Target, ubiquitin-like protein ATG12 from rice (Oryza sativa subsp. japonica): MAAVAAEQKKVVVHFRSTGNAPQLKQSKFKIGGNEKFLKIIDFLRRQIHQDTVFLYVNSAFSPNPDELIIDLYNNFGIDGQLVVNYASSMAWG

Starting antibody Fv: VH: QVQLVQSGAEVKKPGASVKVSCKASGYTFNLAETHWVRQAPGQGLEWMGRIINYDGNAKYAPRLQDRVTMTRDTSTSTVYMELSSLRSEDTAVYYCARAEVINNKVYWGQGTTVTVSS VL: DVVMTQSPLSLPVTLGQPASISCKSSQSLVDSNGNTLLHWFQQRPGQSPRRLIYKVSNRASGVPDRFSGSGSGTDFTLKISRVEAEDVGVYYCMQSLQTPPTFGQGTRLEIK

Predicted structure:
């Protein structure tokens, strides 16, 4: 059963590396729908061992860290998943 | 068209502080980082630090770390650099540079001249 | 800090002739992903700097193809195949591997 987001259900988050960001060995994770987006940011920082990471959905929307995962899923989820793109800092190249 | 507009020239006395603003127009403020680079008269470029626009995380050059603070206001798309305990050797043009993550472009402000004299 | 040493510091060039600028770093600029974090900037008289080349050899958007970069490890070169009047200015190499990022002293290019 694909996880259709409800306030109490977990959301499948699919991380996609873009640019020069490190790829994850495991790219899909279940995150509580009542968690804030900040939890995803902190999780990804630890997984790739970087202090900074840029996260966005669709082409360029960067969610506020305080937004709930379930709300993001309801607005942007596709096929039971919330796809979150991430990139490393590329300030100079 | 992205424009970075910096605050105007400042004349300060030794021991004072200066706060320079860098306002961006257009595009996704949060998917960028802002660097500050200064240039003393007739001299080369010196990196001062950078702030991640998204979360406010900042890193500073070690020799300036005790005197520099970088902040941002996402509601006005503005980044600030504050330098305290000014000395004559802080006389320089201060540039902000915005690096955009997705399009890999770097934009520069027009520079802000800060003069420190007694 | 990583020291970046440019040569020459002053470069008079005849219009239409090639120019070459050397940059040497005090240590390798290769990161854990195999990228070499060496960049070139141009500062025309009275203007803000602009990025010319990033990661050794990649031209930034809007930079004419007469500019090219090469090198590896600690030795790098910026070349201008045919110098034009608009190329007058100071050229800086910069490393971004180590904090703080550091610039070379600059090379002043002038038309003689």
């Amino acid at each position: 059963m694909a996880a259709v987001a409800a306030e109490q259900k977990k959301v499948v988050v699919h991380f996609r590396s873009t640019g020069n960001a490190p790829q994850l060995k495991q790219s899909k994770f279940k995150i509580g729908g009542n968690e804030k987006f900040l939890k995803i940011i902190d999780f990804l920082r630890r997984q790739i061992h970087q202090d900074t990471v840029f996260l966005y959905v669709n082409s360029a929307f960067s969610p506020n860290p305080d937004e709930l995962i379930i709300d993001l899923y309801n607005n942007f989820g596709i096929d039971g998943q919330l796809v979150v793109n991430y990139a490393s800092s590329m300030a100079w190249g | 068209q992205v424009q970075l507009v910096q605050s105007g020239a400042e004349v300060k006395k030794p021991g004072a502080s200066v706060k320079v603003s860098c306002k961006a127009s257009g595009y996704t403020f949060n998917l960028a980082e802002t660097h500050w680079v200064r240039q003393a008269p007739g001299q080369g470029l010196e990196w001062m630090g950078r702030i991640i626009n998204y979360d406010g995380n900042a890193k500073y050059a070690p020799r300036l770390q005790d005197r520099v603070t970088m902040t941002r206001d996402t509601s006005t798309s503005t980044v600030y650099m504050e330098l305290s305990s000014l000395r004559s050797e802080d006389t320089a043009v201060y540039y902000c540079a915005r690096a955009e993550v997705i399009n890999n472009k770097v934009y520069w402000g027009q520079g802000t001249t800060v003069t420190v004299s007694s | 800090d990583v020291v970046m040493t440019q040569s020459p510091l002053s470069l008079p060039v005849t219009l239409g002739q090639p120019a070459s600028i050397s940059c040497k770093s005090s240590q390798s600029l290769v990161d854990s992903n195999g990228n070499t974090l060496l960049h070139w900037f141009q500062q025309r008289p009275g203007q803000s700097p602009r990025r010319l080349i990033y990661k050794v050899s990649n031209r930034a958007s809007g930079v004419p193809d007469r500019f090219s970069g090469s090198g590896s490890g600690t030795d790098f070169t910026l070349k201008i195949s045919r110098v034009e009047a608009e190329d007058v200015g100071v050229y800086y190499c910069m490393q971004s591997l180590q904090t703080p990022p550091t610039f070379g002293q600059g090379t002043r290019l002038e038309i003689k």

The site has two main parts. On the body of the target, the heavy chain covers Phe54, Tyr56 and Ala60 and reaches Ile41, Arg45 and Ser62. At the target's C-terminal tail, Ser89 to Gly93, both antibody chains gather around Trp92. Antibody residues carry H: (heavy) or L: (light) and are numbered sequentially along each chain; target residues have no prefix. All structures and outcomes here are computed, and none was measured in an experiment.

Each design edits the working design, meaning the highest-ranked sequence so far, initially the starting Fv.

Design 1. What does H:p.Tyr54Gln do in CDR-H2?

Result: It ranks about level with the start and is not kept. The tyrosine rests against Ile41, Ser62 and Pro65 and hydrogen-bonds to the Pro63 backbone. Glutamine retains the Ile41 and Pro63 contacts and adds hydrogen bonds to Ser62 and the Leu55 backbone. The new polar contacts may roughly offset the lost ring packing.

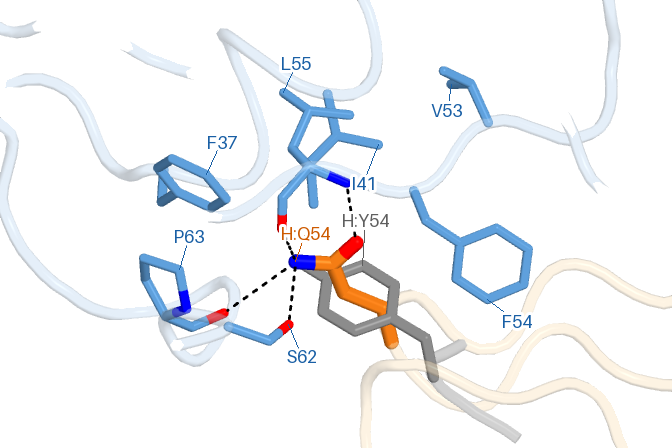
H:p.Tyr54Gln near Ile41, Leu55, Ser62 and Pro63, with the old side chain gray, the new one orange and target residues blue. Throughout, dashed lines are the polar contacts of just the one model drawn; the description keeps to bonds found in a majority of the models.

Design 2. How does H:p.Glu33Ile, in CDR-H1, fare?

Result: It is expected to be a weaker binder and is dropped. The glutamate hydrogen-bonds to Ser89 and lies against Ala91. An isoleucine side chain cannot make that bond, which may matter here, but the edited antibody is not placed reliably enough to read its contacts.

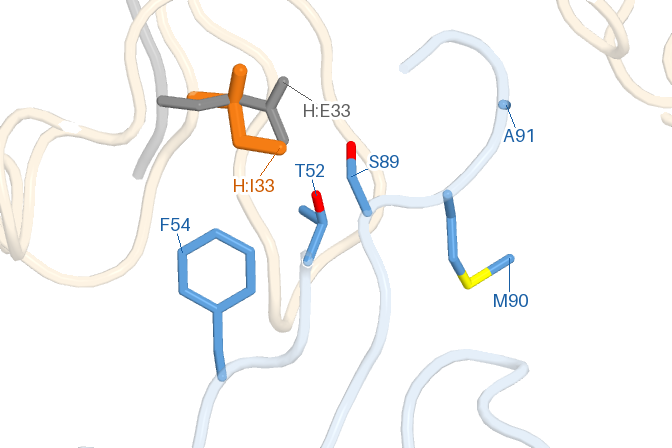
H:p.Glu33Ile with Thr52, Phe54, Ser89 and Ala91.

Design 3. What happens with H:p.Glu33Ile/H:p.Tyr54Gln/H:p.Asn57Leu/L:p.Pro101Asp?

Result: The combination comes out ahead in the prediction and becomes the working design. H:Ile33 exchanges the glutamate's tail contacts for packing against Thr52 and Phe54, while H:Gln54 bonds to Ser62 and the Leu55 backbone. In CDR-H2, H:Leu57 leans on Asp51, where asparagine only grazed Thr52. In CDR-L3, L:Asp101 hydrogen-bonds to Trp92, replacing a proline with no lasting contact.

Neither H:Ile33 nor H:Gln54 helps alone, so the gain may come from the other edits or from their interplay. No single edit can be credited.

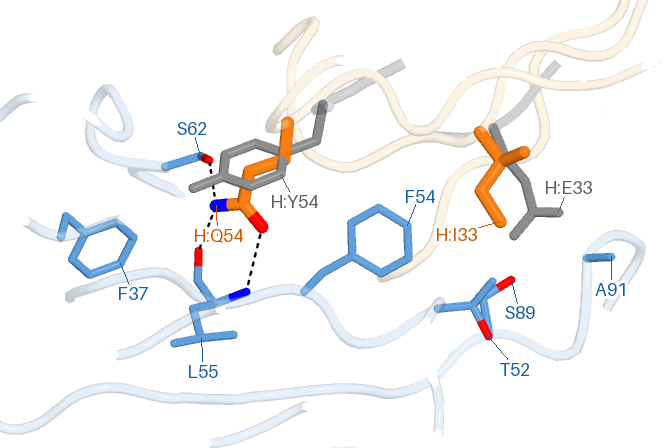
H:p.Tyr54Gln and H:p.Glu33Ile with Thr52, Phe54, Leu55, Ser62 and Ser89.

Design 4. What is the effect of L:p.Thr99Ser in CDR-L3?

Result: The edit is computed to be about neutral and is set aside. Neither side chain holds a contact with the target, so removing a methyl group here probably matters little.

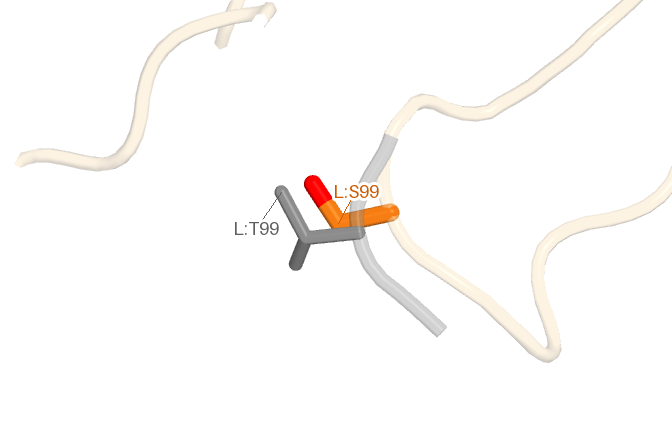
L:p.Thr99Ser, with no target residue close enough to draw.

Design 5. Where does H:p.Ile102Leu, in CDR-H3, rank?

Result: It ranks slightly higher and is carried forward. Both isomers sit against Tyr56. Leucine's branching may suit that ring a little better, but the contacts show no difference that explains the gain.

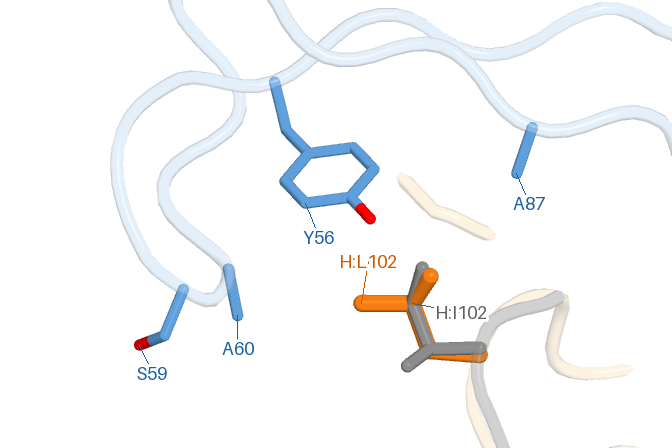
H:p.Ile102Leu beside Tyr56, Ser59, Ala60 and Ala87.

Design 6. What follows from H:p.Thr34Leu/H:p.Ala99Ile/H:p.Asn103Ile/L:p.Thr99Ser?

Result: The set is predicted to stabilize the complex, and all four edits join the working design. In CDR-H3, H:Ala99 scarcely reaches Ala91, whereas the larger H:Ile99 presses against Trp92. The other three positions have no persistent target contact before or after. Nearby, H:Phe29 takes over a contact with Ala60 from H:Leu31. Added nonpolar surface against the tryptophan is a plausible cause, though this design does not isolate it.

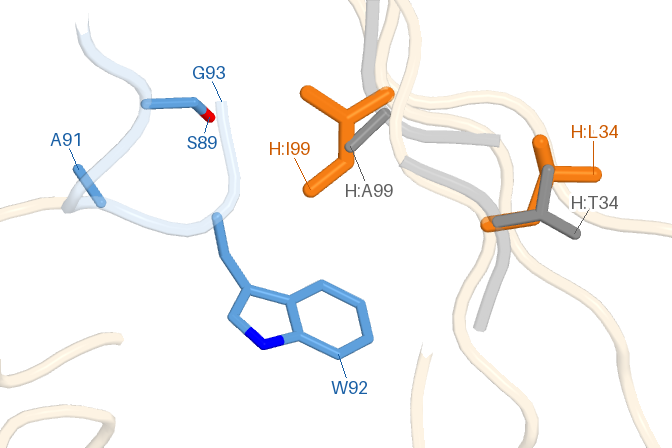
H:p.Ala99Ile and H:p.Thr34Leu with Ser89, Ala91, Trp92 and Gly93.

Design 7. How does H:p.Ala32Leu/H:p.Gln54Ile/L:p.Met94Leu/L:p.Asp101Thr compare?

Result: It comes out far behind in the prediction, so the working design stands. H:Ile54 touches Ile41 and Pro65 but gives up glutamine's hydrogen bonds to Leu55 and Ser62. L:Thr101 only brushes Trp92, losing the aspartate's bond. L:Leu94 still meets Trp92, as methionine did, and H:Leu32 makes no lasting contact. Losing hydrogen bonds at both parts of the site is a likely cost, although the four effects cannot be separated.

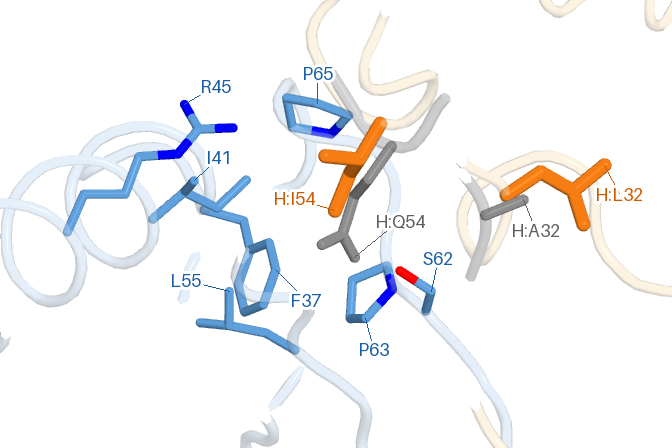
H:p.Gln54Ile and H:p.Ala32Leu with Ile41, Leu55, Ser62 and Pro65.

Design 8. What does H:p.Ala58Thr change in CDR-H2?

Result: The ranking is essentially unchanged, and alanine stays. Neither residue engages the target steadily. Contacts shift elsewhere, with gains around Trp92 and losses at Arg45 and Ser89, but bring no clear predicted benefit.

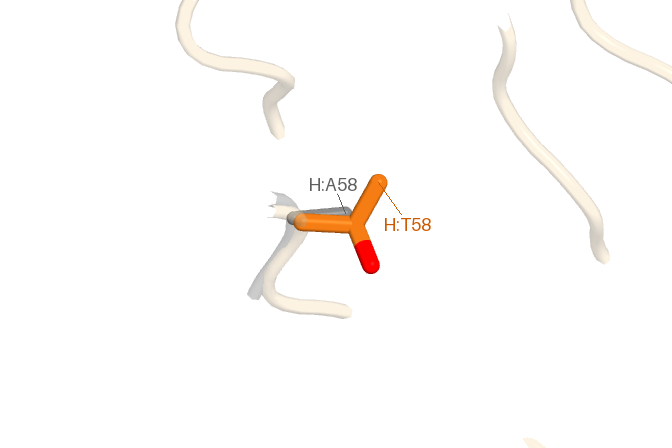
H:p.Ala58Thr, with no target residue within drawing distance.

Design 9. How does H:p.Ile33Leu turn out?

Result: It is computed to be slightly favorable and is kept. Isoleucine contacts Thr52 and Phe54; in this model, leucine contacts Phe54 and Ala91. Its shape may be a little better at bridging the target's body and tail.

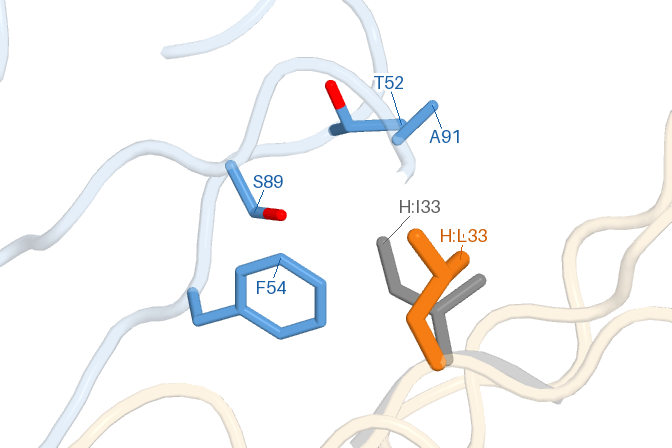
H:p.Ile33Leu among Thr52, Phe54, Ser89 and Ala91.

Design 10. What is predicted for H:p.Arg50His/H:p.Gln54Ile/H:p.Leu57Arg/L:p.Leu37Trp?

Result: This design is expected to be a much weaker binder and is discarded. H:Ile54 again lacks the bonds to Leu55 and Ser62, and now touches only Pro65. H:Arg57 forms a salt bridge with Asp51 but brings its positive charge close to Arg45. H:His50 settles against Thr52, which arginine hardly reached, and L:Trp37 meets Met90 as leucine did. Lost hydrogen bonds and charge repulsion could both contribute, but neither is tested alone.

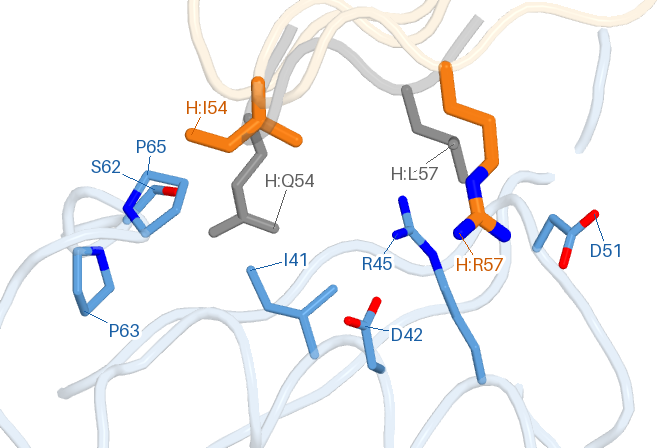
H:p.Gln54Ile and H:p.Leu57Arg with Ile41, Arg45, Asp51, Ser62 and Pro65.

Design 11. What happens with L:p.His39Leu in CDR-L1?

Result: It ranks higher and enters the working design. Both side chains lie against Trp92, and with leucine in place H:His35 gains a hydrogen bond to the Ala91 backbone. The replaced histidine bonds to the Trp92 backbone in the starting Fv, but no longer does by this stage. A nonpolar side chain may therefore suit the indole ring better than a polar one that only packs against it.

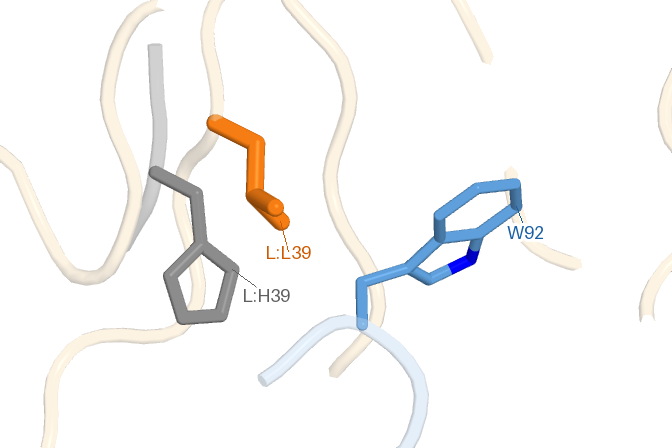
L:p.His39Leu next to Trp92.

Design 12. What is the effect of L:p.Met94Phe in CDR-L3?

Result: It is predicted to destabilize the complex severely, so methionine stays. Both residues contact Trp92, so the contact itself does not explain the drop. Elsewhere, H:Phe29 and H:Leu31 lose Ala60, and H:Leu33 loses Ala91. One reading is that a rigid, bulky ring crowds the tryptophan and shifts the target, where flexible methionine can adapt.

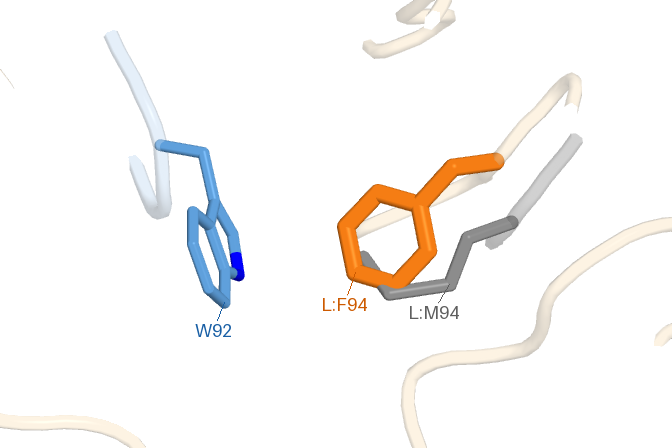
L:p.Met94Phe next to Trp92.

Design 13. Where does H:p.Gln54Thr/H:p.Leu57Gly/H:p.Asn104Tyr/L:p.Leu39Phe land?

Result: It ranks far lower, and none of its edits is kept. The modelled complex is too uncertain to show new contacts. Every replaced residue had a role: H:Gln54 bonded to Leu55 and Ser62, H:Leu57 lay across Arg45 and Asp51, H:Asn104 touched Gly93, and L:Leu39 flanked Trp92. Shortening the first pair or enlarging the second could be responsible.

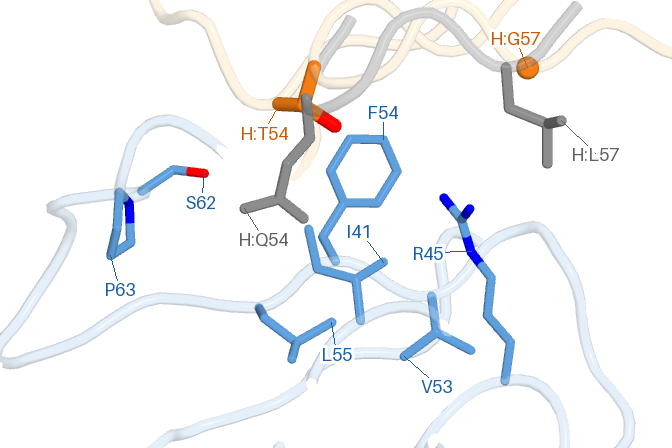
H:p.Gln54Thr and H:p.Leu57Gly with Ile41, Arg45, Leu55 and Ser62.

Design 14. How does H:p.Ile99Ala fare?

Result: Restoring alanine is computed to be strongly unfavorable, and isoleucine is retained. The small side chain loses Trp92 and only skims Ala91. Its CDR-H3 neighbors also let go, H:Leu102 of Ala60 and H:Asn104 of Gly93. This isolates one edit from design 6 and shows that H:Ile99 matters in the present background, probably by filling space beside the tryptophan and supporting the loop.

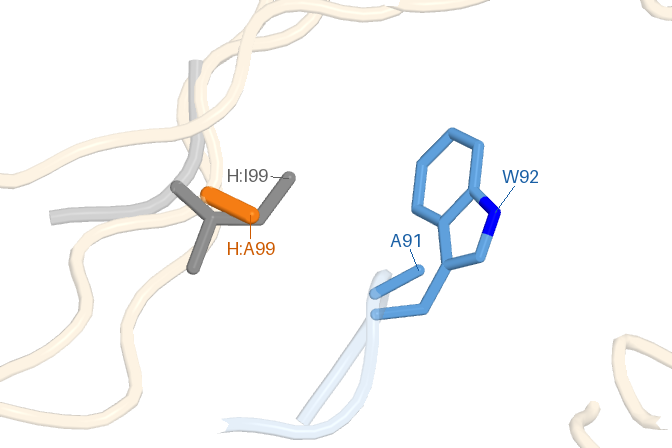
H:p.Ile99Ala beside Ala91 and Trp92.

Design 15. What does L:p.Leu39Glu do?

Result: It comes out behind in the prediction, and leucine stays. Glutamate keeps the contact with Trp92, hydrogen-bonds to its backbone and reaches Ala91, but H:Leu33 and H:His35 lose their hold on Ala91. Burying a charge in this largely nonpolar pocket probably costs more than the new bond returns.

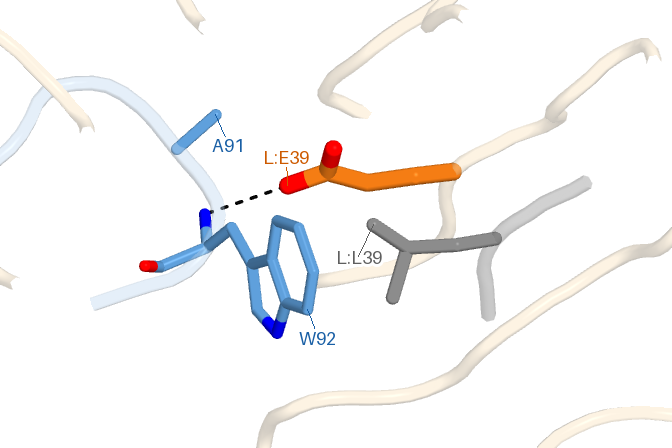
L:p.Leu39Glu beside Ala91 and Trp92.

The best overall is design 11, which is expected to be a much stronger binder than the start and has a confidently modelled interface. It carries H:p.Glu33Leu/H:p.Thr34Leu/H:p.Tyr54Gln/H:p.Asn57Leu/H:p.Ala99Ile/H:p.Ile102Leu/H:p.Asn103Ile and L:p.His39Leu/L:p.Thr99Ser/L:p.Pro101Asp.

Final sequence: VH: QVQLVQSGAEVKKPGASVKVSCKASGYTFNLALLHWVRQAPGQGLEWMGRIINQDGLAKYAPRLQDRVTMTRDTSTSTVYMELSSLRSEDTAVYYCARIEVLINKVYWGQGTTVTVSS VL: DVVMTQSPLSLPVTLGQPASISCKSSQSLVDSNGNTLLLWFQQRPGQSPRRLIYKVSNRASGVPDRFSGSGSGTDFTLKISRVEAEDVGVYYCMQSLQSPDTFGQGTRLEIK

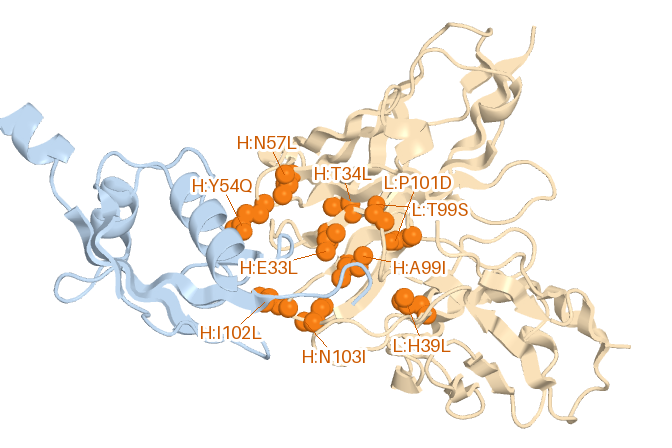
The whole final complex, with the target pale blue, the binder pale orange and side chains that differ from the start as orange spheres.

Above all, the predictions favor a snug, mostly nonpolar pocket for Trp92. H:Ile99, L:Leu39 and flexible L:Met94 each have support from a single edit, and they line the pocket alongside the framework aromatics H:Trp108 and L:Phe41. L:Asp101 adds a hydrogen bond, though it is tested only in combinations.

On the target's body, the predictions lean slightly toward leucine over isoleucine at H:33, against Phe54, and at H:102, against Tyr56. H:54 appears to need a side chain that reaches Ile41 while hydrogen-bonding around Ser62, as glutamine and tyrosine do, and uncharged H:Leu57 fits between Arg45 and Asp51.

The predictions argue against shrinking H:99 to alanine, placing phenylalanine at L:94 or putting a negative charge at L:39. Less certainly, because the evidence comes from combined edits, they also disfavor beta-branched residues at H:54 and a positive charge beside Arg45.